The target was a MerR family transcriptional regulator from Nitrospirota, possibly a single domain of the full protein.

Target sequence: MEDSIPKQLGPKEICGLLNLSHRQLDYWVLIGVVRPILEPHGKKVFKRFTDDDFYFLKEVKALTDEGFLVSKAAQKVRESWSKRIRQNGQEESAK

Starting binder, a 113-residue nanobody (VHH): EVQLVESGGGVVQPGGSLRLSCVASRITSGISAWAWYRQTPGNQRDWLATIFSSGTAYYADSVKGRFTVSRDNAKNTVYLQMNSLRPEDTALYYCRDGFYDYWGQGTLVTVSS

Predicted starting complex, target first:
């Protein structure tokens, strides 16, 4: 299994990798599930997602596939990630 | 490889305020989750706050209501606004990408009368 993804991901790559429609992704960005970086290129503005945004969105997608509303799914993923972040940093200093 | 640099520490009196900054460099895509920690000599690092790219933030109970984390995604910078400082807030403060085990040098905050 390939363990790397591009450092910069656009909406097309996210939708393809996660089996999301563009409308779903646009809605998820609109309601604040993640906040991509906005890059102006001439008169157009492109969205750029991080690799962590990809993994975050993947976890949200899994929960919505289980039937959670997207806002609840995002909340659950953030809570889980915050616990892991907290524990990882504190356990390192104890060891 | 991401490089993180904390700044803004100093000496303040109890009840005072400070604003810490942390800037990421050598990054092309941004950081999904920032975290702040602090550490006193001989003790483990204490988690203080996490902020996600959405702006949603989580805080340790010990600092909730006194500290506010914020971020400027365009500048790859996270901030920690510390208000109502107490002597027990004296520590070395670190920022971190929430998933990588990289710690900068820290910035020292001393709260003393």
């Amino acid at each position: 299994m390939e363990d790397s993804i591009p450092k910069q991901l656009g909406p097309k790559e996210i939708c393809g990798l996660l089996n999301l429609s563009h409308r779903q992704l646009d809605y998820w960005v609109l309601i604040g599930v993640v906040r991509p970086i906005l890059e102006p290129h001439g008169k157009k503005v492109f969205k750029r997602f991080t690799d962590d945004d990809f993994y975050f969105l993947k976890e949200v997608k899994a929960l919505t596939d289980e039937g959670f509303l997207v806002s609840k799914a995002a909340q659950k993923v953030r809570e889980s990630w915050s616990k892991r972040i907290r524990q990882n940093g504190q356990e390192e200093s104890a060891k | 490889e991401v490089q993180l640099v904390e700044s803004g520490g100093g000496v303040v009196q109890p009840g005072g305020s400070l604003r810490l900054s942390c800037v990421a460099s050598r990054i092309t895509s941004g950081i999904s989750a920032w975290a702040w920690y602090r550490q006193t000599p001989g003790n483990q690092r204490d988690w203080l706050a996490t902020i996600f790219s959405s702006g949603t933030a989580y805080y340790a109970d010990s600092v909730k209501g006194r500290f506010t984390v914020s971020r400027d995604n365009a500048k790859n910078t996270v901030y920690l606004q510390m208000n109502s400082l107490r002597p027990e807030d004296t520590a070395l403060y670190y920022c971190r990408d929430g998933f990588y085990d990289y710690w900068g040098q820290g910035t020292l905050v001393t709260v003393s009368s």

The site spanned two helical stretches of the target, an acidic one carrying D51, D52 and D53 and another running from about Q75 to Q90, together with nearby residues such as Q8, R35 and T50. The binder's CDR1 lay near T50, CDR2 near R35 and R78, and CDR3 near D52 and I85, while framework residues met the region around G89.

All structures and outcomes here were computed, and none was confirmed by experiment. Residues are numbered sequentially along each chain, without an antibody numbering scheme. Every substitution was made in the binder, on the best design so far, called the template.

## Mutant 1: S32T

S32 in CDR1 hydrogen-bonded to target T50 and D53 and packed against D52. The S32T variant was predicted to be a much stronger binder than the starting design, and it became the template. Threonine kept those contacts and added a hydrogen bond to the backbone of D53, while binder F52 gained packing against target F56. The extra methyl group may have held the hydroxyl in a better orientation.

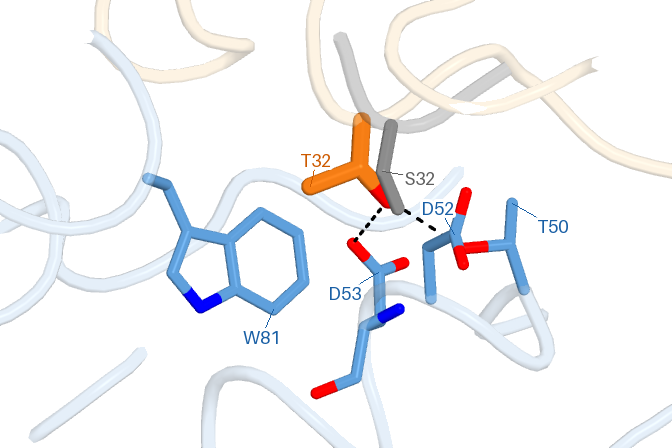
S32T beside target T50, D52, D53 and W81, with the old side chain gray, the new one orange and target residues blue. The close-ups each come from a single predicted structure, whose polar contacts are dashed; the text goes by what most predictions agree on, which may be fewer bonds.

## Mutant 2: S29F/Y58K

S29 in CDR1 rested on target T50, and Y58 in CDR2 lay across R78, E79 and S82. On this prediction, S29F/Y58K would make binding far weaker. The mutant had no reliable placement on the target. Losing the tyrosine's flat packing surface was one plausible cause, but the two effects could not be separated.

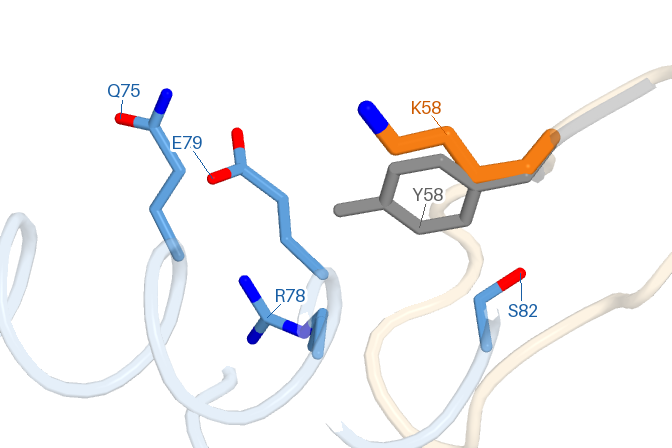
Y58K, laid onto the template's pose, with target Q75, R78, E79 and S82.

## Mutant 3: T28Y/S29I

In CDR1, T28 only grazed target K7, and S29 packed against T50. The T28Y/S29I variant's predicted binding fell far below the template's. No dependable complex emerged. Two larger side chains may have crowded this edge of the site, though the modest original contacts did little to explain the loss.

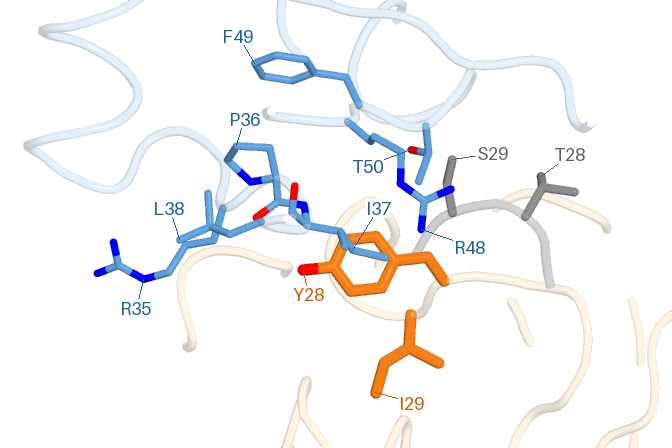
T28Y/S29I, laid onto the template's pose, with target R35, I37, R48 and T50.

## Mutant 4: F52Y/S53D

In CDR2, F52 packed against target F56, R78 and W81, while S53 lay against R35 and hydrogen-bonded to its backbone. In the F52Y/S53D variant, predicted recognition of the target was much poorer. Its position on the target was uncertain. A hydroxyl among aromatic rings and a carboxylate near the backbone could each have been costly to bury.

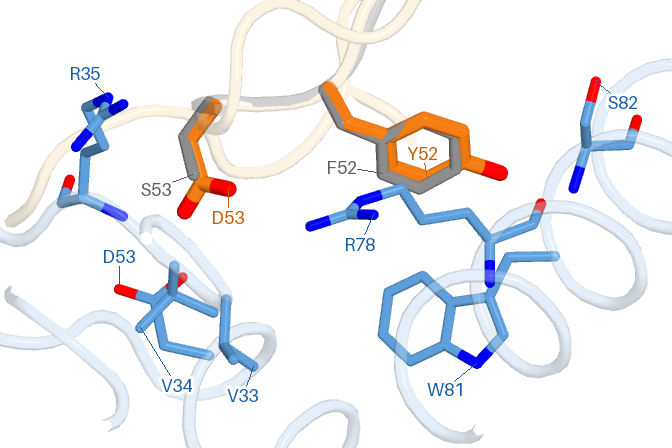
F52Y/S53D, laid onto the template's pose, with target V34, R35, R78 and W81.

## Mutant 5: F52L/S53E

These substitutions again replaced the ring nestled against target F56, R78 and W81 and the serine bonded to R35. The F52L/S53E variant was dropped, as it was predicted to bind far worse. It too lacked a trustworthy pose. Both mutants altered F52 and put an acid at position 53, so either change could have been responsible.

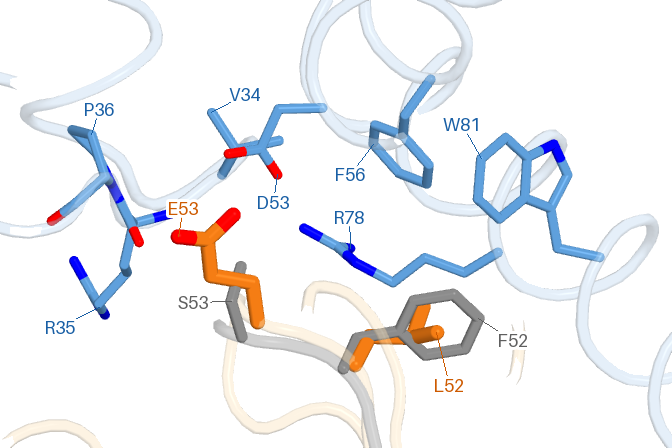
F52L/S53E, laid onto the template's pose, with target R35, F56, R78 and W81.

## Mutant 6: S54R/R96T

S54 in CDR2 hydrogen-bonded to target R78, and R96 in CDR3 formed a salt bridge with E92. The S54R/R96T variant was modelled as a much weaker binder than the template. The complex could not be placed with confidence. Repulsion between the new arginine and R78 may have contributed, as may the removal of the charge facing E92.

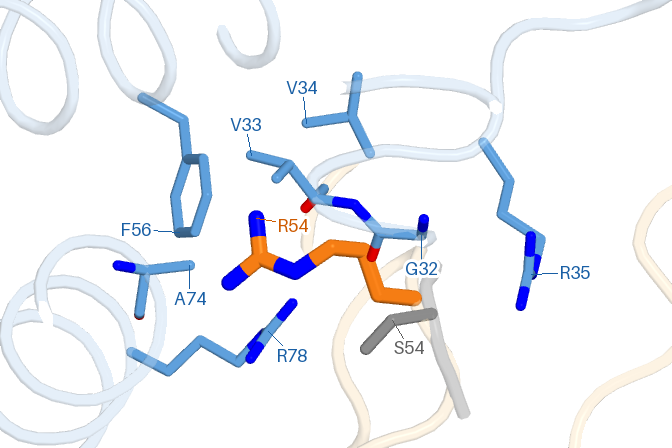
S54R, laid onto the template's pose, with target G32, R35, F56 and R78.

## Mutant 7: T28N/Y100K

T28 brushed target K7, and Y100 in CDR3 had no stable partner. On this prediction, T28N/Y100K would make binding stronger, so both substitutions entered the template. K100 formed salt bridges with target D51 and D52, whereas N28 made no lasting contact and binder S29 lost its packing on T50. A positive charge facing the acidic patch was the likelier source of the gain, although this pair alone could not establish that.

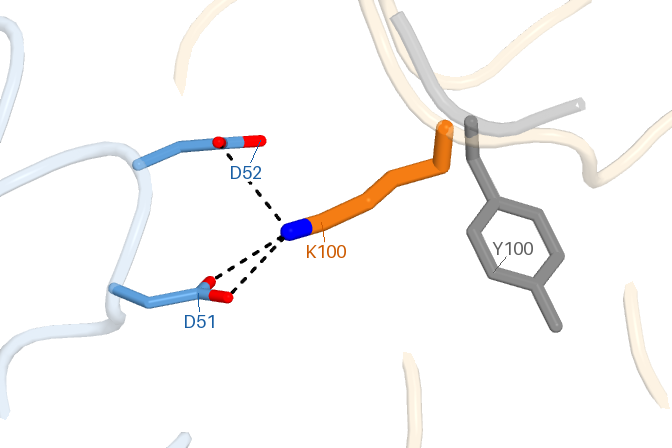
Y100K with target D51 and D52.

## Mutant 8: S53I/Y58H

S53 packed against target R35 and bonded to its backbone, and Y58 covered R78, E79 and S82. The S53I/Y58H variant's computed binding underperformed the template's by a wide margin. I53 packed against V34 and R35 but had no hydroxyl to offer, and H58 no longer reached E79. Binder T32 also lost its bond to the D53 backbone. The added hydrophobic contact apparently could not repay these losses.

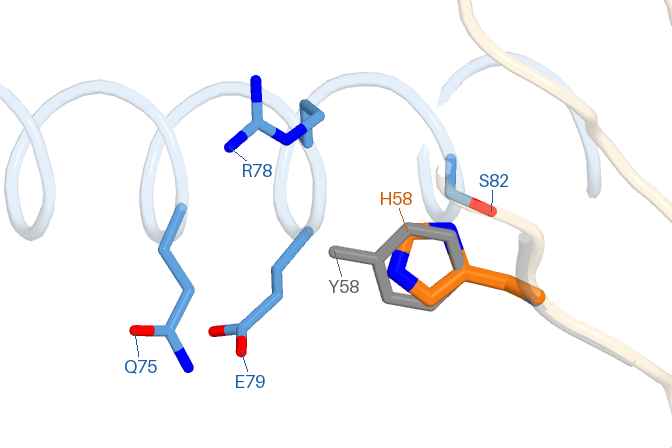
Y58H with target Q75, R78, E79 and S82.

## Mutant 9: S29F/K100W

S29 now only skimmed target I37 and T50, while K100 paired with D51 and D52. In the S29F/K100W variant, modelled recognition of the target was poorer than in the template. F29 packed against I37, but W100 found no regular partner. Losing the salt bridges probably outweighed the new packing.

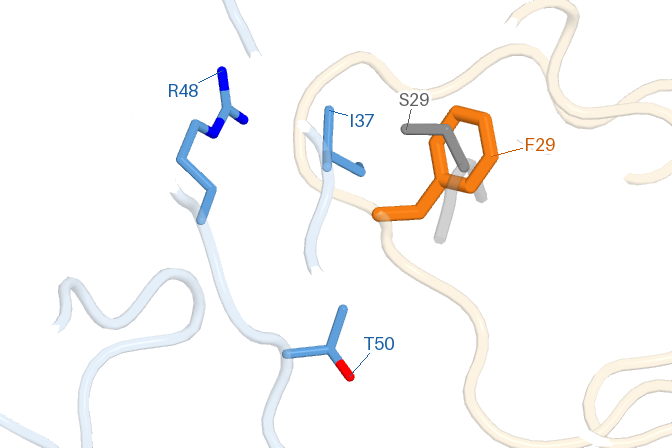
S29F with target I37, R48 and T50.

## Mutant 10: R96H/G98I

In CDR3, R96 hydrogen-bonded to target N88, and G98 lightly touched I85. The R96H/G98I variant was set aside, with binding predicted to be far worse. It settled into no convincing pose. Glycine permits backbone angles that isoleucine resists, so the loop may have changed shape, and histidine may have been too short to reach N88.

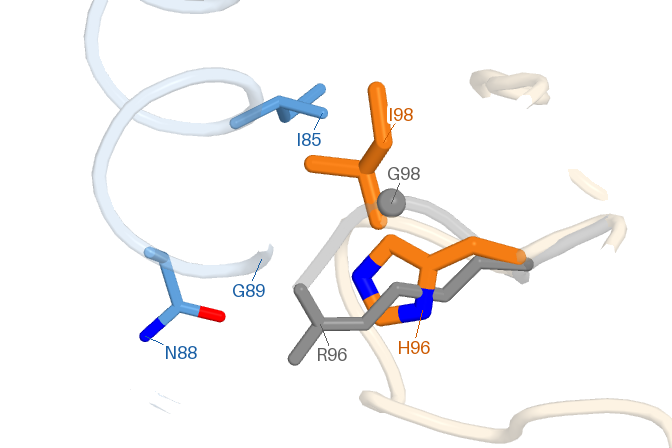
R96H/G98I, laid onto the template's pose, with target I85, N88 and G89.

## Mutant 11: Y58S

The ring of Y58 packed along target R78, E79 and S82. The Y58S variant was predicted to be a weaker binder than the template. Serine hydrogen-bonded to S82 but gave up the packing. This single substitution suggested that broad coverage of the helix was worth more than one polar contact.

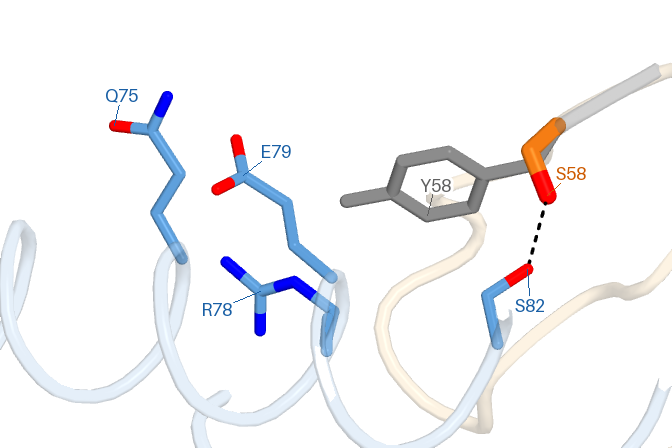
Y58S with target Q75, R78, E79 and S82.

## Mutant 12: F99L/Y102F

In CDR3, F99 packed against target W81, R84 and I85, and Y102 made slight contact with K7. On this prediction, F99L/Y102F would strengthen binding, and both substitutions were carried forward. L99 kept W81 and I85 but exchanged R84 for D52, while F102 had no consistent contact. Elsewhere, binder S29 gained packing against Q8 and T50, and binder R96 lost its bond to N88. The smaller leucine may have let the nanobody seat differently.

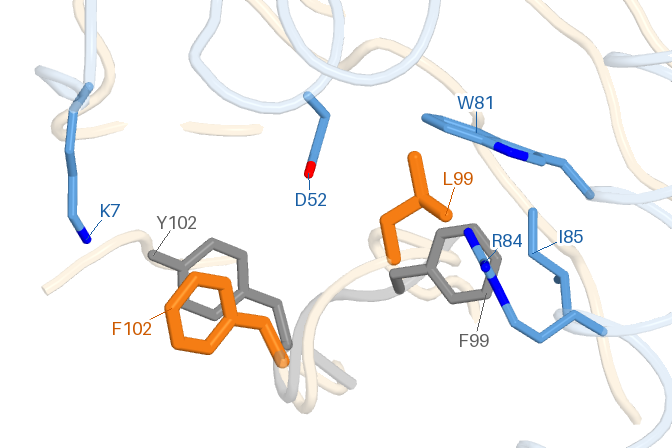
F99L/Y102F with target K7, D52, W81, R84 and I85.

## Mutant 13: S54D

S54 hydrogen-bonded to target R78 and, through its own backbone, to R35. The S54D variant's predicted binding underperformed the template's. D54 formed a salt bridge with R78 and packed against G32, but both it and neighboring S53 lost their hydrogen bonds to R35. Contacts also shifted in CDR1 and CDR3. The charge pair seemed to come at the expense of CDR2's fit along the target.

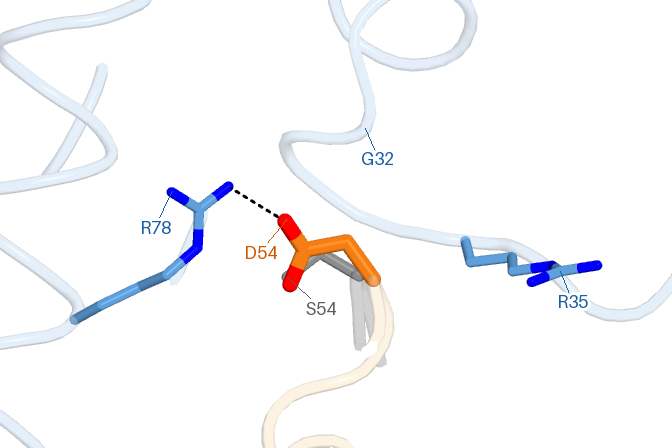
S54D with target G32, R35 and R78.

## Mutant 14: L99F

L99 sat against target D52, W81 and I85, and this substitution restored the original residue while retaining F102. In the L99F variant, computed recognition of the target was poorer. The ring again contacted R84 in place of D52, and binder S29 and S53 lost their packing. This isolated a benefit of leucine, perhaps because its smaller size let the other loops approach more closely.

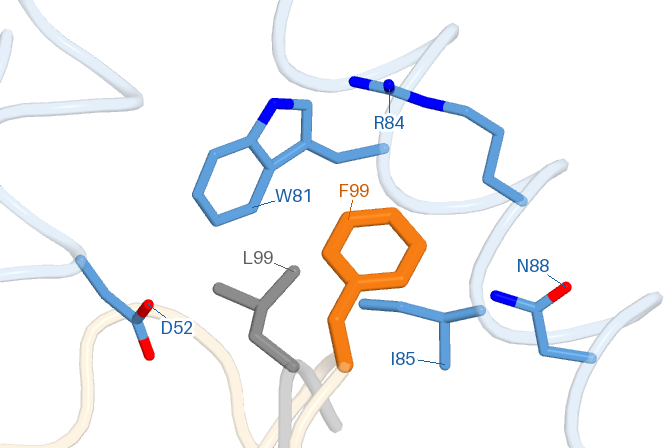
L99F with target D52, W81, R84 and I85.

## Mutant 15: Y58P/G98N

Y58 lay over target R78, E79 and S82, and G98 just reached I85. The Y58P/G98N variant was discarded, being expected to bind far worse. No credible arrangement of the complex was found. Proline removed the aromatic surface and may have distorted the backbone, while asparagine may have constrained CDR3.

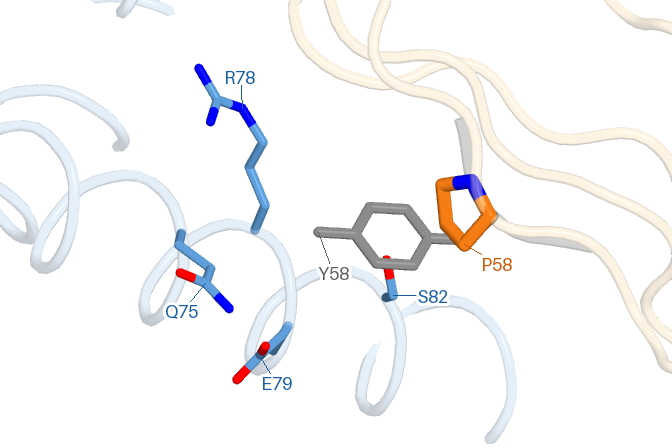
Y58P with target Q75, R78, E79 and S82.

## Mutant 16: K100T

K100 formed salt bridges with target D51 and D52. The K100T variant was predicted to be a much weaker binder than the template. Threonine scarcely reached D52. Binder T32 and S54 lost hydrogen bonds to T50 and R35, respectively, and scattered new contacts did not compensate. Lysine's reach, its charge or both appeared to matter.

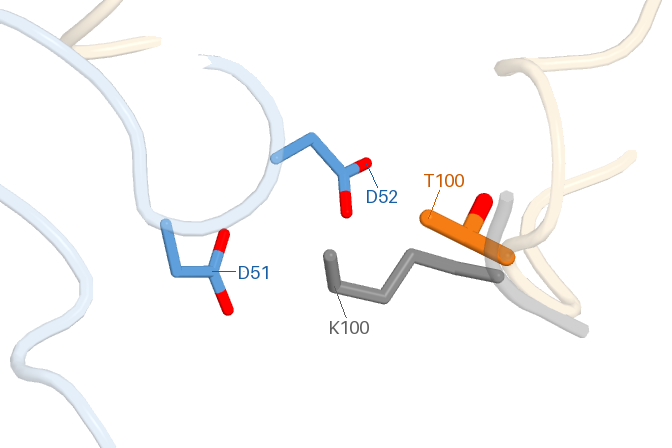
K100T with target D51 and D52.

## Mutant 17: K100Y

Here the lysine paired with target D51 and D52 reverted to the original tyrosine. On this prediction, K100Y would make binding far weaker. Y100 hydrogen-bonded to both aspartates and packed against D52, while binder S29 lost its packing and T32 its bond to T50. Since a neutral side chain could reach the same partners and still fall short, positive charge was probably what this patch favored.

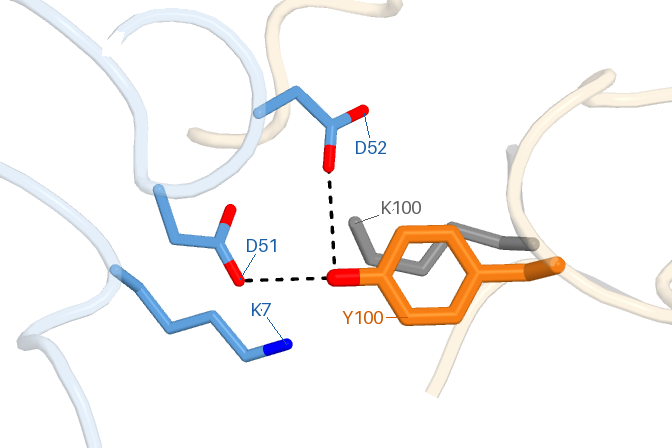
K100Y with target K7, D51 and D52.

## Mutant 18: N28Q/L99I

N28 grazed target Q8, and L99 packed against D52, W81 and I85. The N28Q/L99I variant's modelled binding roughly paralleled the template's, and the template was retained. Both new residues kept their predecessors' contacts, although binder W47 lost packing against Q90. Position 99 seemed to accept either branched aliphatic side chain.

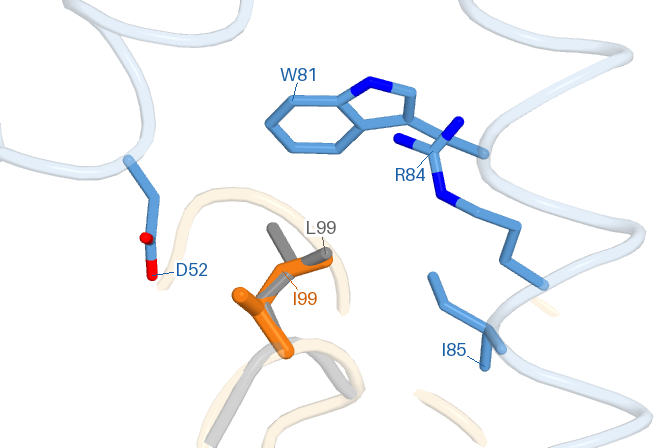
L99I with target D52, W81, R84 and I85.

## Mutant 19: S29V/R96L

S29 packed against target Q8 and T50, and R96 lay at the fringe of I85, N88 and G89. The S29V/R96L variant was rejected, with binding predicted to be far worse. Its pose was unreliable, which such light contacts did not readily explain. R96 might have supported the shape of CDR3, but it was never changed alone.

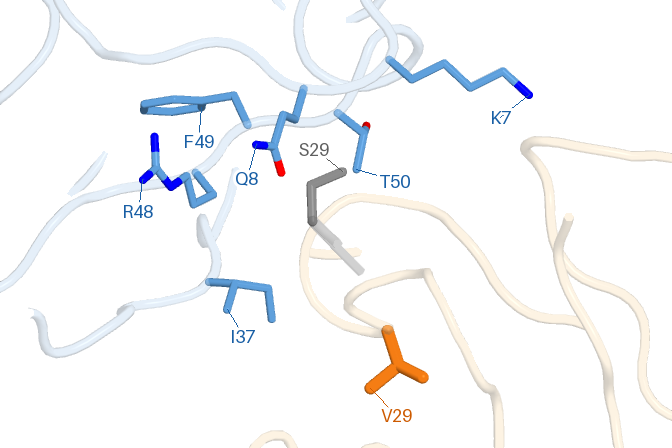
S29V, laid onto the template's pose, with target Q8, I37, R48 and T50.

## The final design

The best design overall was mutant 12, carrying T28N/S32T/F99L/Y100K/Y102F. It was predicted to bind far better than the starting nanobody, with a confidently modelled interface.

Final sequence: EVQLVESGGGVVQPGGSLRLSCVASRINSGITAWAWYRQTPGNQRDWLATIFSSGTAYYADSVKGRFTVSRDNAKNTVYLQMNSLRPEDTALYYCRDGLKDFWGQGTLVTVSS

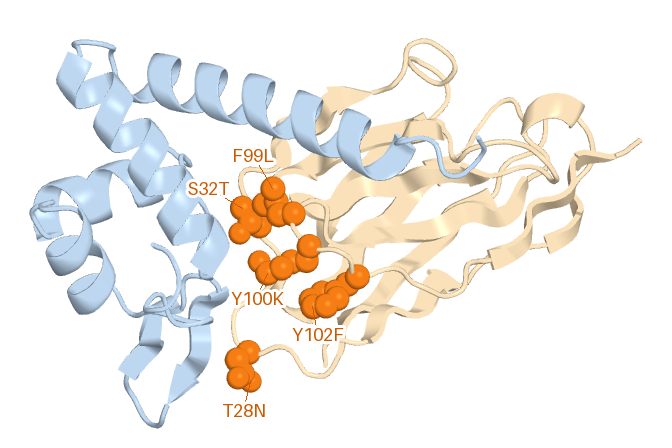
The whole final complex, with the target pale blue, the binder pale orange and side chains differing from the start shown as orange spheres.

The predictions most clearly favored threonine at binder position 32, bonding to target T50 and D53, and a positively charged lysine at 100, facing D51 and D52. At 99 they preferred a medium-sized aliphatic side chain against W81 and I85, and at 58 a tyrosine covering R78, E79 and S82. N28 and F102 showed no benefit of their own.

The interface also rested on binder F52 against target F56 and W81, and on small, neutral serines at 53 and 54 bonding to R35. Framework Y37, W47 and W103 met the target between I85 and Q90 and were never varied.

The predictions argued against an uncharged residue at 100, phenylalanine at 99, serine at 58 and aspartate at 54. Enlarging S29 or replacing F52, S53, R96 or G98 also fared poorly, but these were only tested in paired substitutions, so the case for preserving each was less certain.